# Fitting a nanobody to a ribonuclease P protein

A surface that mixes lysines with hydrophobic side chains poses a chemical problem: a binder must cover nonpolar patches while leaving charged and polar groups either a partner or access to water. The site here, formed mostly by strands and loops of the ribonuclease P protein component, is such a surface. All structures and binding effects below are computed, and none is measured.

Target sequence: MLAKKYRLPVQIALKKRYRSLKSSYFSVKILPGDLEYSRFGVVISKKTAKKAVDRNRLKRIVYDLVGTKKDDISVGDYIISILPPAASLSKEALKTELLKLLT

Starting nanobody: EVQLLESGGGEVQPGGSLRLSCAASGFTIDDADMSWYRQAPGKQREWVSVIDSNGDTHYAESVKGRFTISRDNAKNTLYLQMSSLRAEDTAVYYCAREWIDDDLFLTISWGQGTLVTVKP

This is the structural model for those sequences.
Amino acid sequence: MLAKKYRLPVQIALKKRYRSLKSSYFSVKILPGDLEYSRFGVVISKKTAKKAVDRNRLKRIVYDLVGTKKDDISVGDYIISILPPAASLSKEALKTELLKLLT
Amino acid sequence: EVQLLESGGGEVQPGGSLRLSCAASGFTIDDADMSWYRQAPGKQREWVSVIDSNGDTHYAESVKGRFTISRDNAKNTLYLQMSSLRAEDTAVYYCAREWIDDDLFLTISWGQGTLVTVKP
Repeated sequence: MLAKKYRLPVQIALKKRYRSLKSSYFSVKILPGDLEYSRFGVVISKKTAKKAVDRNRLKRIVYDLVGTKKDDISVGDYIISILPPAASLSKEALKTELLKLLT
Repeated sequence: EVQLLESGGGEVQPGGSLRLSCAASGFTIDDADMSWYRQAPGKQREWVSVIDSNGDTHYAESVKGRFTISRDNAKNTLYLQMSSLRAEDTAVYYCAREWIDDDLFLTISWGQGTLVTVKP
């Protein structure tokens, strides 16, 4: 699980200007950060997974990936939205698709 | 209540052009990310293009250089200008509104879809 200092307060960050990345599986908003390290917030649709446990599993996979790879991507504040088609991906495919988008 | 109504689909020859429209109500179209998706028979729905709330646009690789997303804020309408159409572009095209709600869930609203058929 990603450590708390790397967690982005999404509600506040949404008021800022951003640039975007997009695929069929993820929408990523990238904001300039004030820090020497990246922060990450992950959001998901109830339509992606009906049960909260399934949504939390998908969010955990994303948080774990970005925690592992944060030194390989540009420093900034990231809001990562998990789109409904991502629910059909295996854990490995979900990681591959997100890393492709972020690098 | 959020409503999205697509129009402009139809039959067209390969290499032809169509312009899709999506009339939006229940929200201001520049307050959200607005996307086009498509679904061919027997396939999963796939993303085509987005215009974000800042006006920046992105395209799936398969449509870059052929499709142009735009919006008209005065008419609250999203557009997809499609050119150089190919058989593989045959699909039902969906307008979508994406936003993060007050409970921090991603919310996606879909239109009913408009059929585009590219026939020889």

Numbering runs sequentially along each chain rather than by an antibody scheme. Substitutions are always in the nanobody, whose binding loops are CDR1, CDR2 and CDR3. Each candidate is built on the current lead, the best design so far, and compared with it.

## Around the target's Y18 and K22

What happens with D33W+H58Y, which puts larger rings in CDR1 and CDR2? Predicted binding is far weaker. In the lead, D33 forms a salt bridge with target K29 and a hydrogen bond with target Y18, while H58 bonds to the backbone of target S20. The candidate cannot be placed reliably, and either substitution could be responsible.

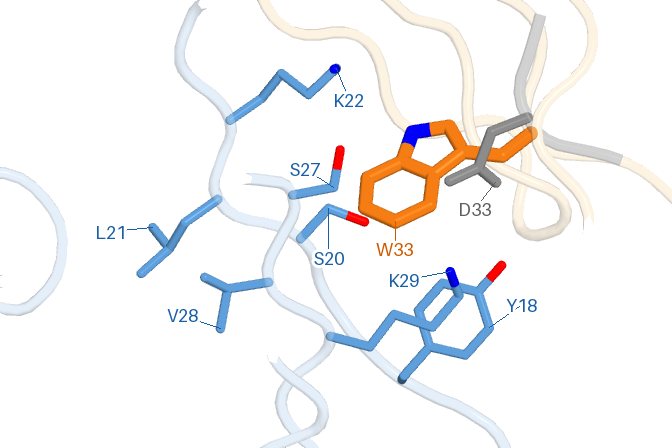
D33W beside target Y18, S20, K22 and K29, with the old side chain gray, the new one orange and target residues blue. Throughout, dashed lines are the polar contacts of just the one model drawn; only those that persist from model to model count as bonds in the text.

How does D56L in CDR2 fare? It weakens predicted binding. D56 has no steady partner in the lead and the candidate's position is uncertain, so the contacts do not explain the loss.

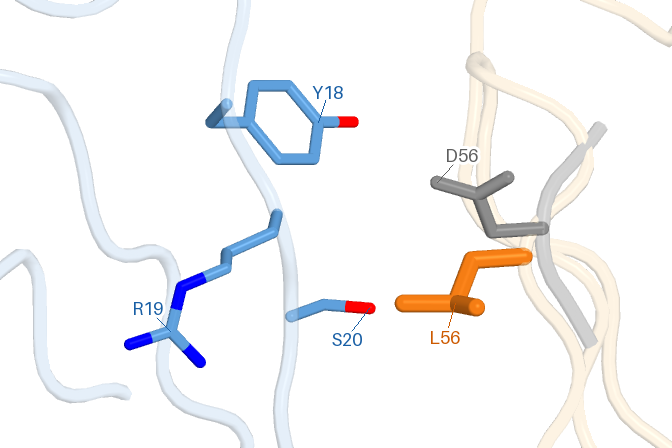
D56L near target Y18, R19 and S20.

What follows from trimming CDR2 and CDR3 with S53A+F105G? Predicted binding falls sharply, and no dependable complex emerges. Alanine lacks the hydroxyl that S53 offers target Y18, and glycine removes the ring lying against target K46 and R55. The two effects cannot be separated.

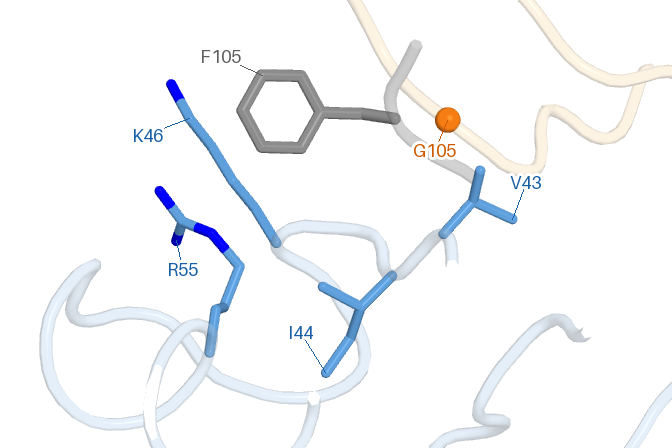
F105G with target V43, I44, K46 and R55.

What does S35G do in CDR1? Predicted binding is about the same. A hydrogen bond to target K22 disappears, while nanobody H58 comes to rest against that lysine. The bond appears dispensable, though the lead keeps serine.

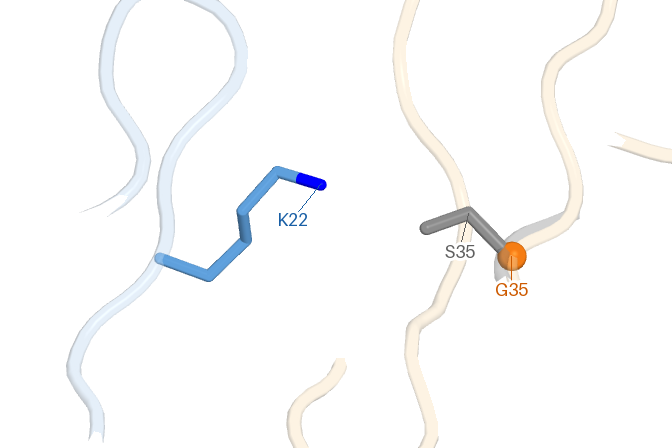
S35G beside target K22.

And H58F in CDR2? The prediction is much weaker binding, with no trustworthy placement. H58 both touches target S20 and hydrogen-bonds to its backbone. Phenylalanine cannot make that bond, which may matter in this particular lead.

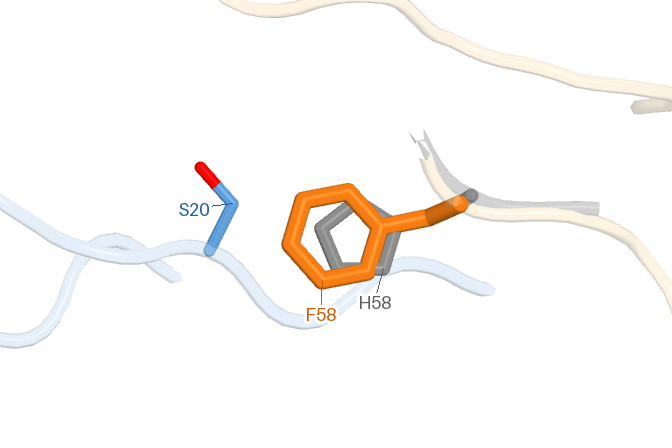
H58F beside target S20.

## CDR2, CDR3 and the target's N-terminal loop

What is the effect of D102H in CDR3? Predicted binding hardly moves, and the lead stands. D102 makes a backbone hydrogen bond to target Q11, whereas histidine only grazes it, suggesting that this bond contributes little.

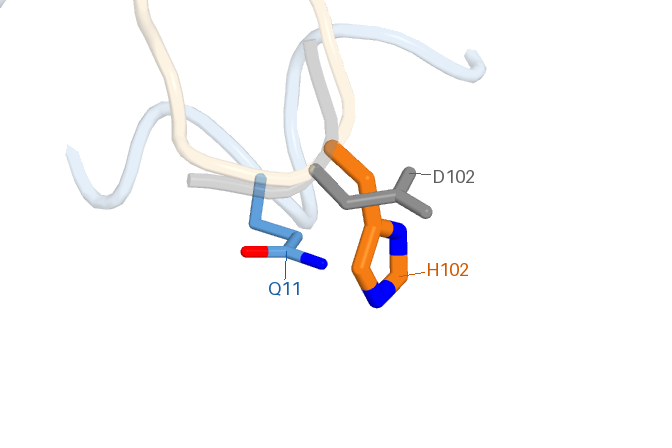
D102H next to target Q11.

What comes of replacing aspartates in CDR2 and CDR3 with D52L+D102S? Predicted binding is stronger, and this becomes the current lead. L52 gives up aspartate's hydrogen bond to target S20 but stays against target Y18, while S102 merely brushes target Q11.

Nanobody S53 and N54 gain backbone bonds to target Y18, and N54 also leans on it. Hydrogen bonds from nanobody D33, S35 and H58 to target Y18, K22 and the S20 backbone, respectively, are lost. Leucine may suit the tyrosine ring better than a carboxylate does, but neither substitution is tested alone.

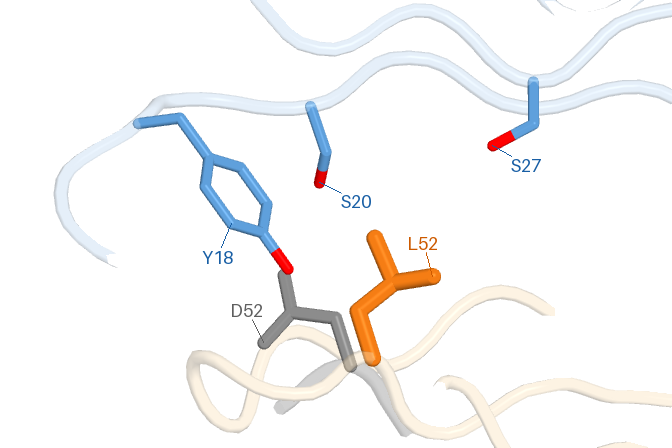
D52L among target Y18, S20 and S27.

How does CDR3 respond to D103P? Predicted binding becomes far stronger, and the proline is carried forward. D103 has no stable contact, whereas P103 sits against target V10. Nanobody L104 and L106 now reach target V43, and framework Y37 meets target P85, although packing against target Q11, S20 and K46 is lost. Proline restricts the backbone, so it may favor a loop shape that fits this nonpolar patch.

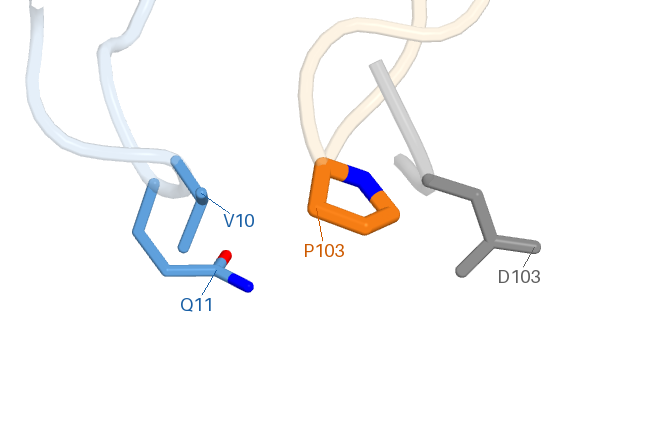
D103P near target V10 and Q11, with the old nanobody laid onto the new pose.

## CDR1 and the target's K29

What does D33Y do? Predicted binding drops steeply, leaving no reliable model of the complex. Tyrosine cannot reproduce the salt bridge from D33 to K29 on a target strand. Lost charge or added bulk could account for this, and both fit the earlier candidate containing D33W.

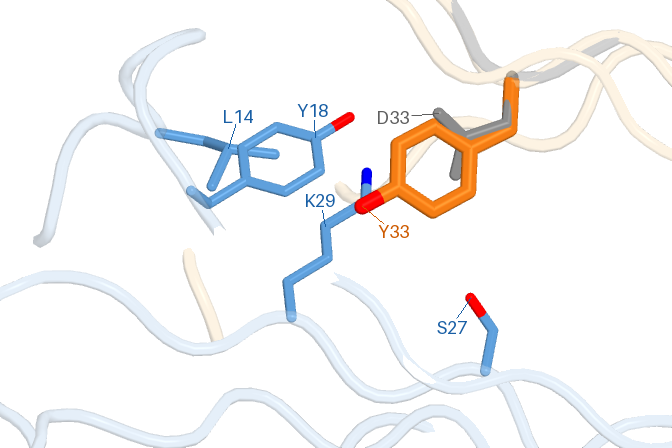
D33Y laid onto the earlier design's pose, with target L14, Y18, S27 and K29.

## CDR3 along the target's S45 loop

Where does I108S leave the design? Its predicted binding is much weaker and its placement unresolved. I108 lies against target S45, K47 and P84, with a backbone hydrogen bond to that lysine. Serine could in principle keep the bond, so lost nonpolar bulk is the likelier cause.

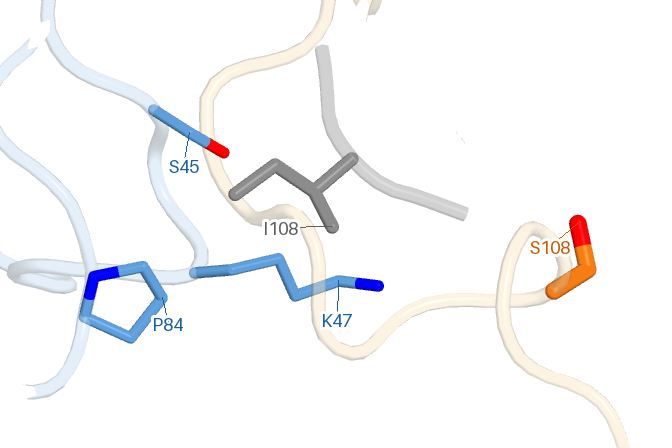
I108S overlaid on the earlier design's pose, beside target S45, K47 and P84.

What about proline in L106P? Binding is predicted to be far weaker, with no convincing bound arrangement. L106 rests along target V43, I44 and S45, and its backbone bonds to that serine. Proline has no amide hydrogen and a very different shape, so it may disturb both bonding and packing.

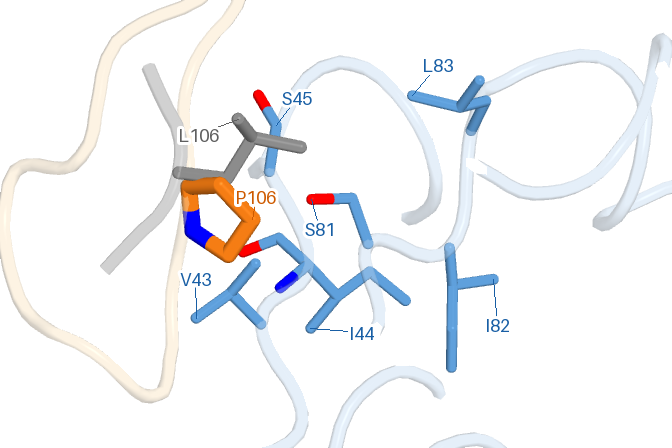
L106P on the earlier design's pose, with target V43, I44, S45 and L83.

Does adding a charge through T107D change anything? Predicted binding is essentially unchanged, so threonine stays. Both residues only skim target S45, which suggests that this side chain has little role in the interface.

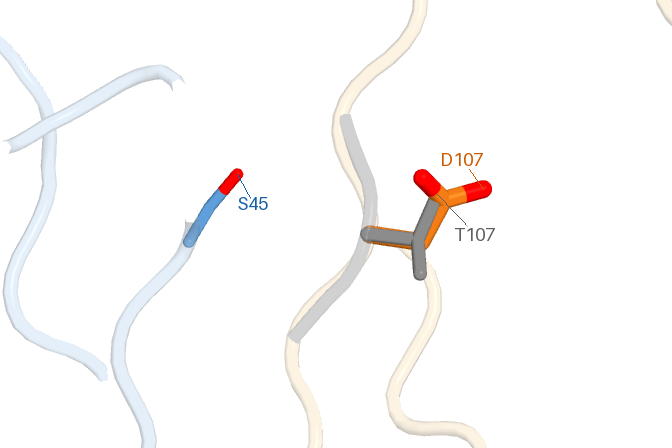
T107D beside target S45.

## The target's strands and neighboring loop

How does H58F behave in the current lead? This time predicted binding holds level, and histidine is retained. H58 hydrogen-bonds to target S20 and touches target K22, while phenylalanine lies against both. Histidine's bond to the target backbone is already absent from this lead, which may explain why the same substitution has a different outcome.

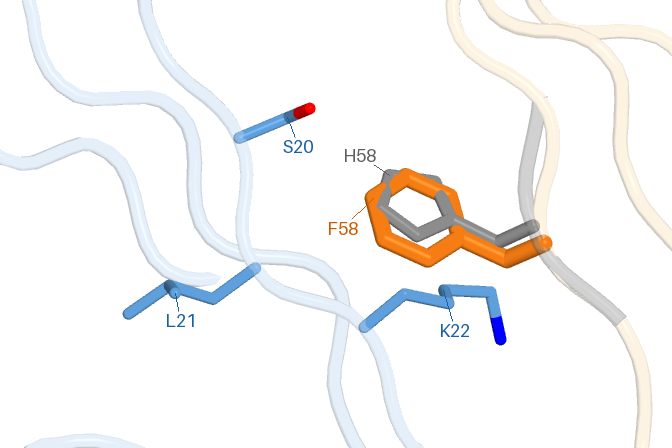
H58F with target S20, L21 and K22.

What does a large aromatic in CDR3, S102W, do? It strengthens predicted binding and joins the lead. Serine scarcely reaches target V10 and Q11, but tryptophan nestles among target L8, P9, V10, I12, G41 and V43 and hydrogen-bonds to the proline's backbone.

Nanobody I100 gains contact with target K29 and I79, and L106 pairs backbones with target I44, while L104 leaves target V43. The broad indole ring seems to fill a hydrophobic recess that aspartate, histidine and serine do not engage.

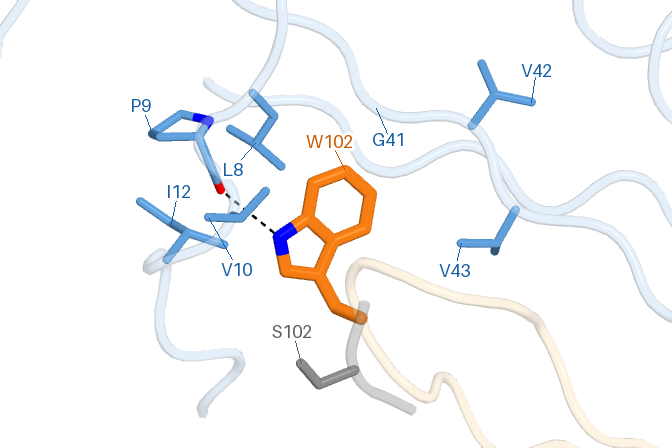
S102W among target L8, P9, V10, I12, G41 and V43.

## CDR2 at the target's Y18, and the flanks of CDR3

What results from shortening side chains in CDR2 and CDR3 with S53A+E98D? Predicted binding is far weaker, and the complex is poorly defined. S53 bonds to target Y18 through both backbone and side chain, while E98 hardly touches target L83. The missing hydroxyl is a plausible cause, but E98D may contribute.

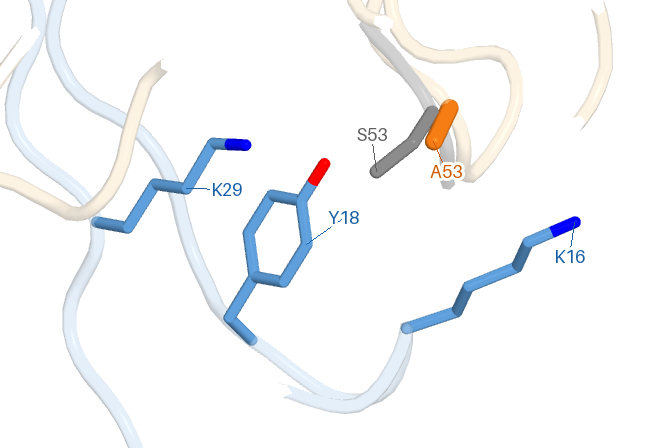
S53A laid onto the earlier design's pose, near target K16, Y18 and K29.

What if that position grows instead, with S53W? Predicted binding weakens greatly. Tryptophan spreads over target L14, K15, K16 and Y18, but serine's hydrogen bonds are gone. Nanobody I100 also leaves target I79, while H58 settles against target S20. The broader contact apparently cannot replace the polar fit.

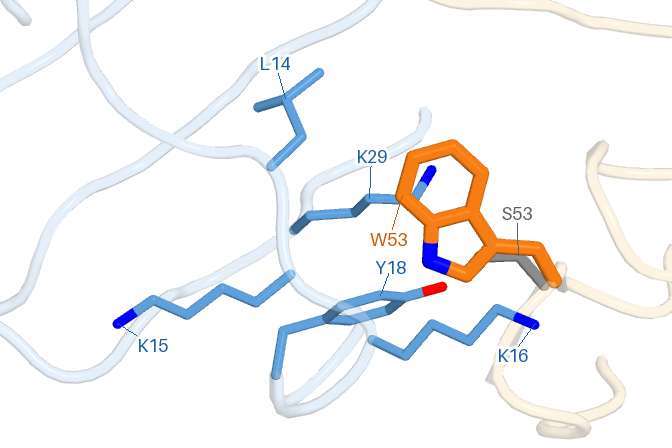
S53W with target L14, K15, K16, Y18 and K29.

How does S53K+L106I compare? It gives much weaker predicted binding and no credible placement. Lysine replaces the serine bonded to target Y18 and brings positive charge near target lysines. Isoleucine branches closer to the backbone than leucine, which might upset the bonds to target I44 and S45. Either could be at fault.

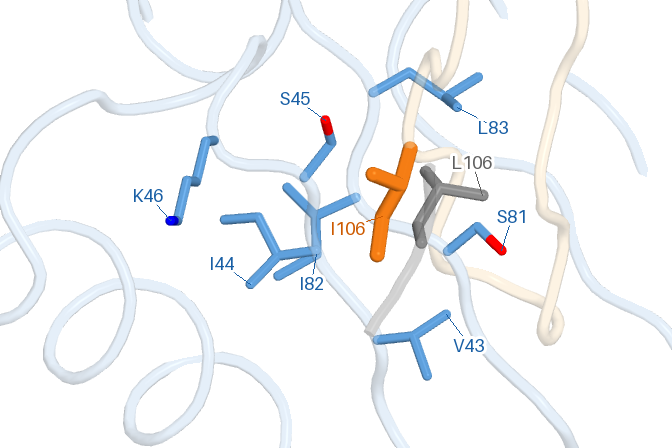
L106I on the earlier design's pose, with target V43, I44, S45 and L83.

And S53Y, which moves the hydroxyl onto a ring? Again, predicted binding is far weaker. Tyrosine bonds to the backbone of target K15 and touches target K16, Y18 and K29, but loses serine's bonds to target Y18. Although nanobody H58 gains packing against target S20, D30 and D31 lose their salt bridges to target K16. The ring seems to disrupt the surrounding polar network.

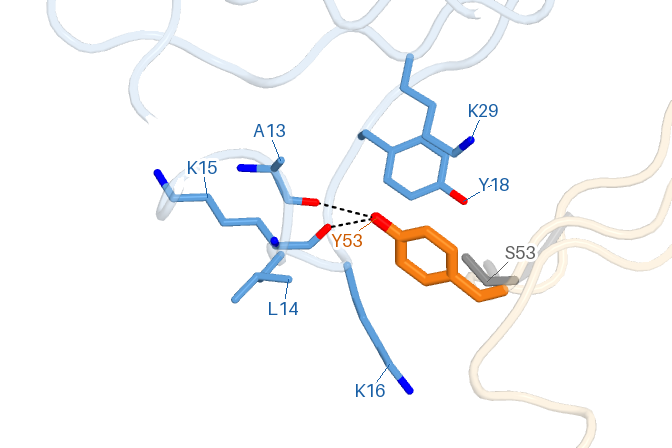
S53Y beside target K15, K16, Y18 and K29.

## The interface as a whole

The best design overall carries D52L+D102W+D103P, with position 102 reached by way of serine. Its predicted binding is far stronger than the starting nanobody's, and its interface is modelled with confidence.

Final nanobody: EVQLLESGGGEVQPGGSLRLSCAASGFTIDDADMSWYRQAPGKQREWVSVILSNGDTHYAESVKGRFTISRDNAKNTLYLQMSSLRAEDTAVYYCAREWIDWPLFLTISWGQGTLVTVKP

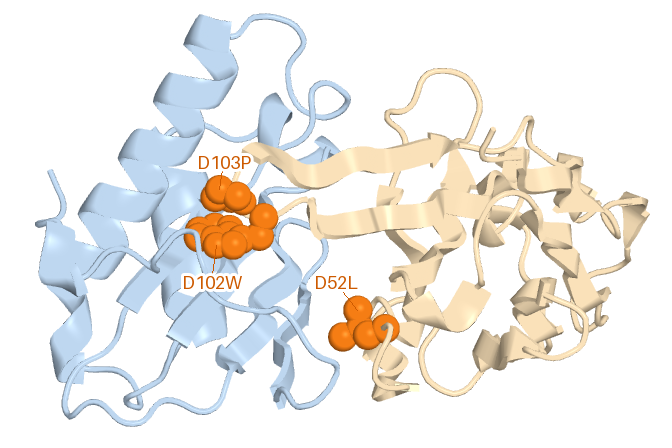
The final complex, with the target pale blue, the nanobody pale orange and side chains that differ from the start as orange spheres.

The predictions favor a largely nonpolar CDR3 face: tryptophan at 102 and proline at 103 against the target's N-terminal loop, leucine at 106 with its backbone free to pair, and isoleucine at 108 by target P84. Nanobody I100, V50, W47 and Y37 add packing, though none is varied here.

In the other loops, they favor serine at 53 bonded to target Y18 and aspartate at 33 facing target K29, with nanobody D30 and D31 pairing with target K16. Leucine at 52 is supported only as part of a pair. Positions 35 and 107 tolerate the substitutions tried, while tolerance at 58 depends on the rest of the design.

The predictions argue against aromatic rings at 33 or 53, leucine at 56, proline at 106 and serine at 108. On this target, they favor added bulk where it meets nonpolar surface, and short polar side chains where these already pair with target Y18 and K29.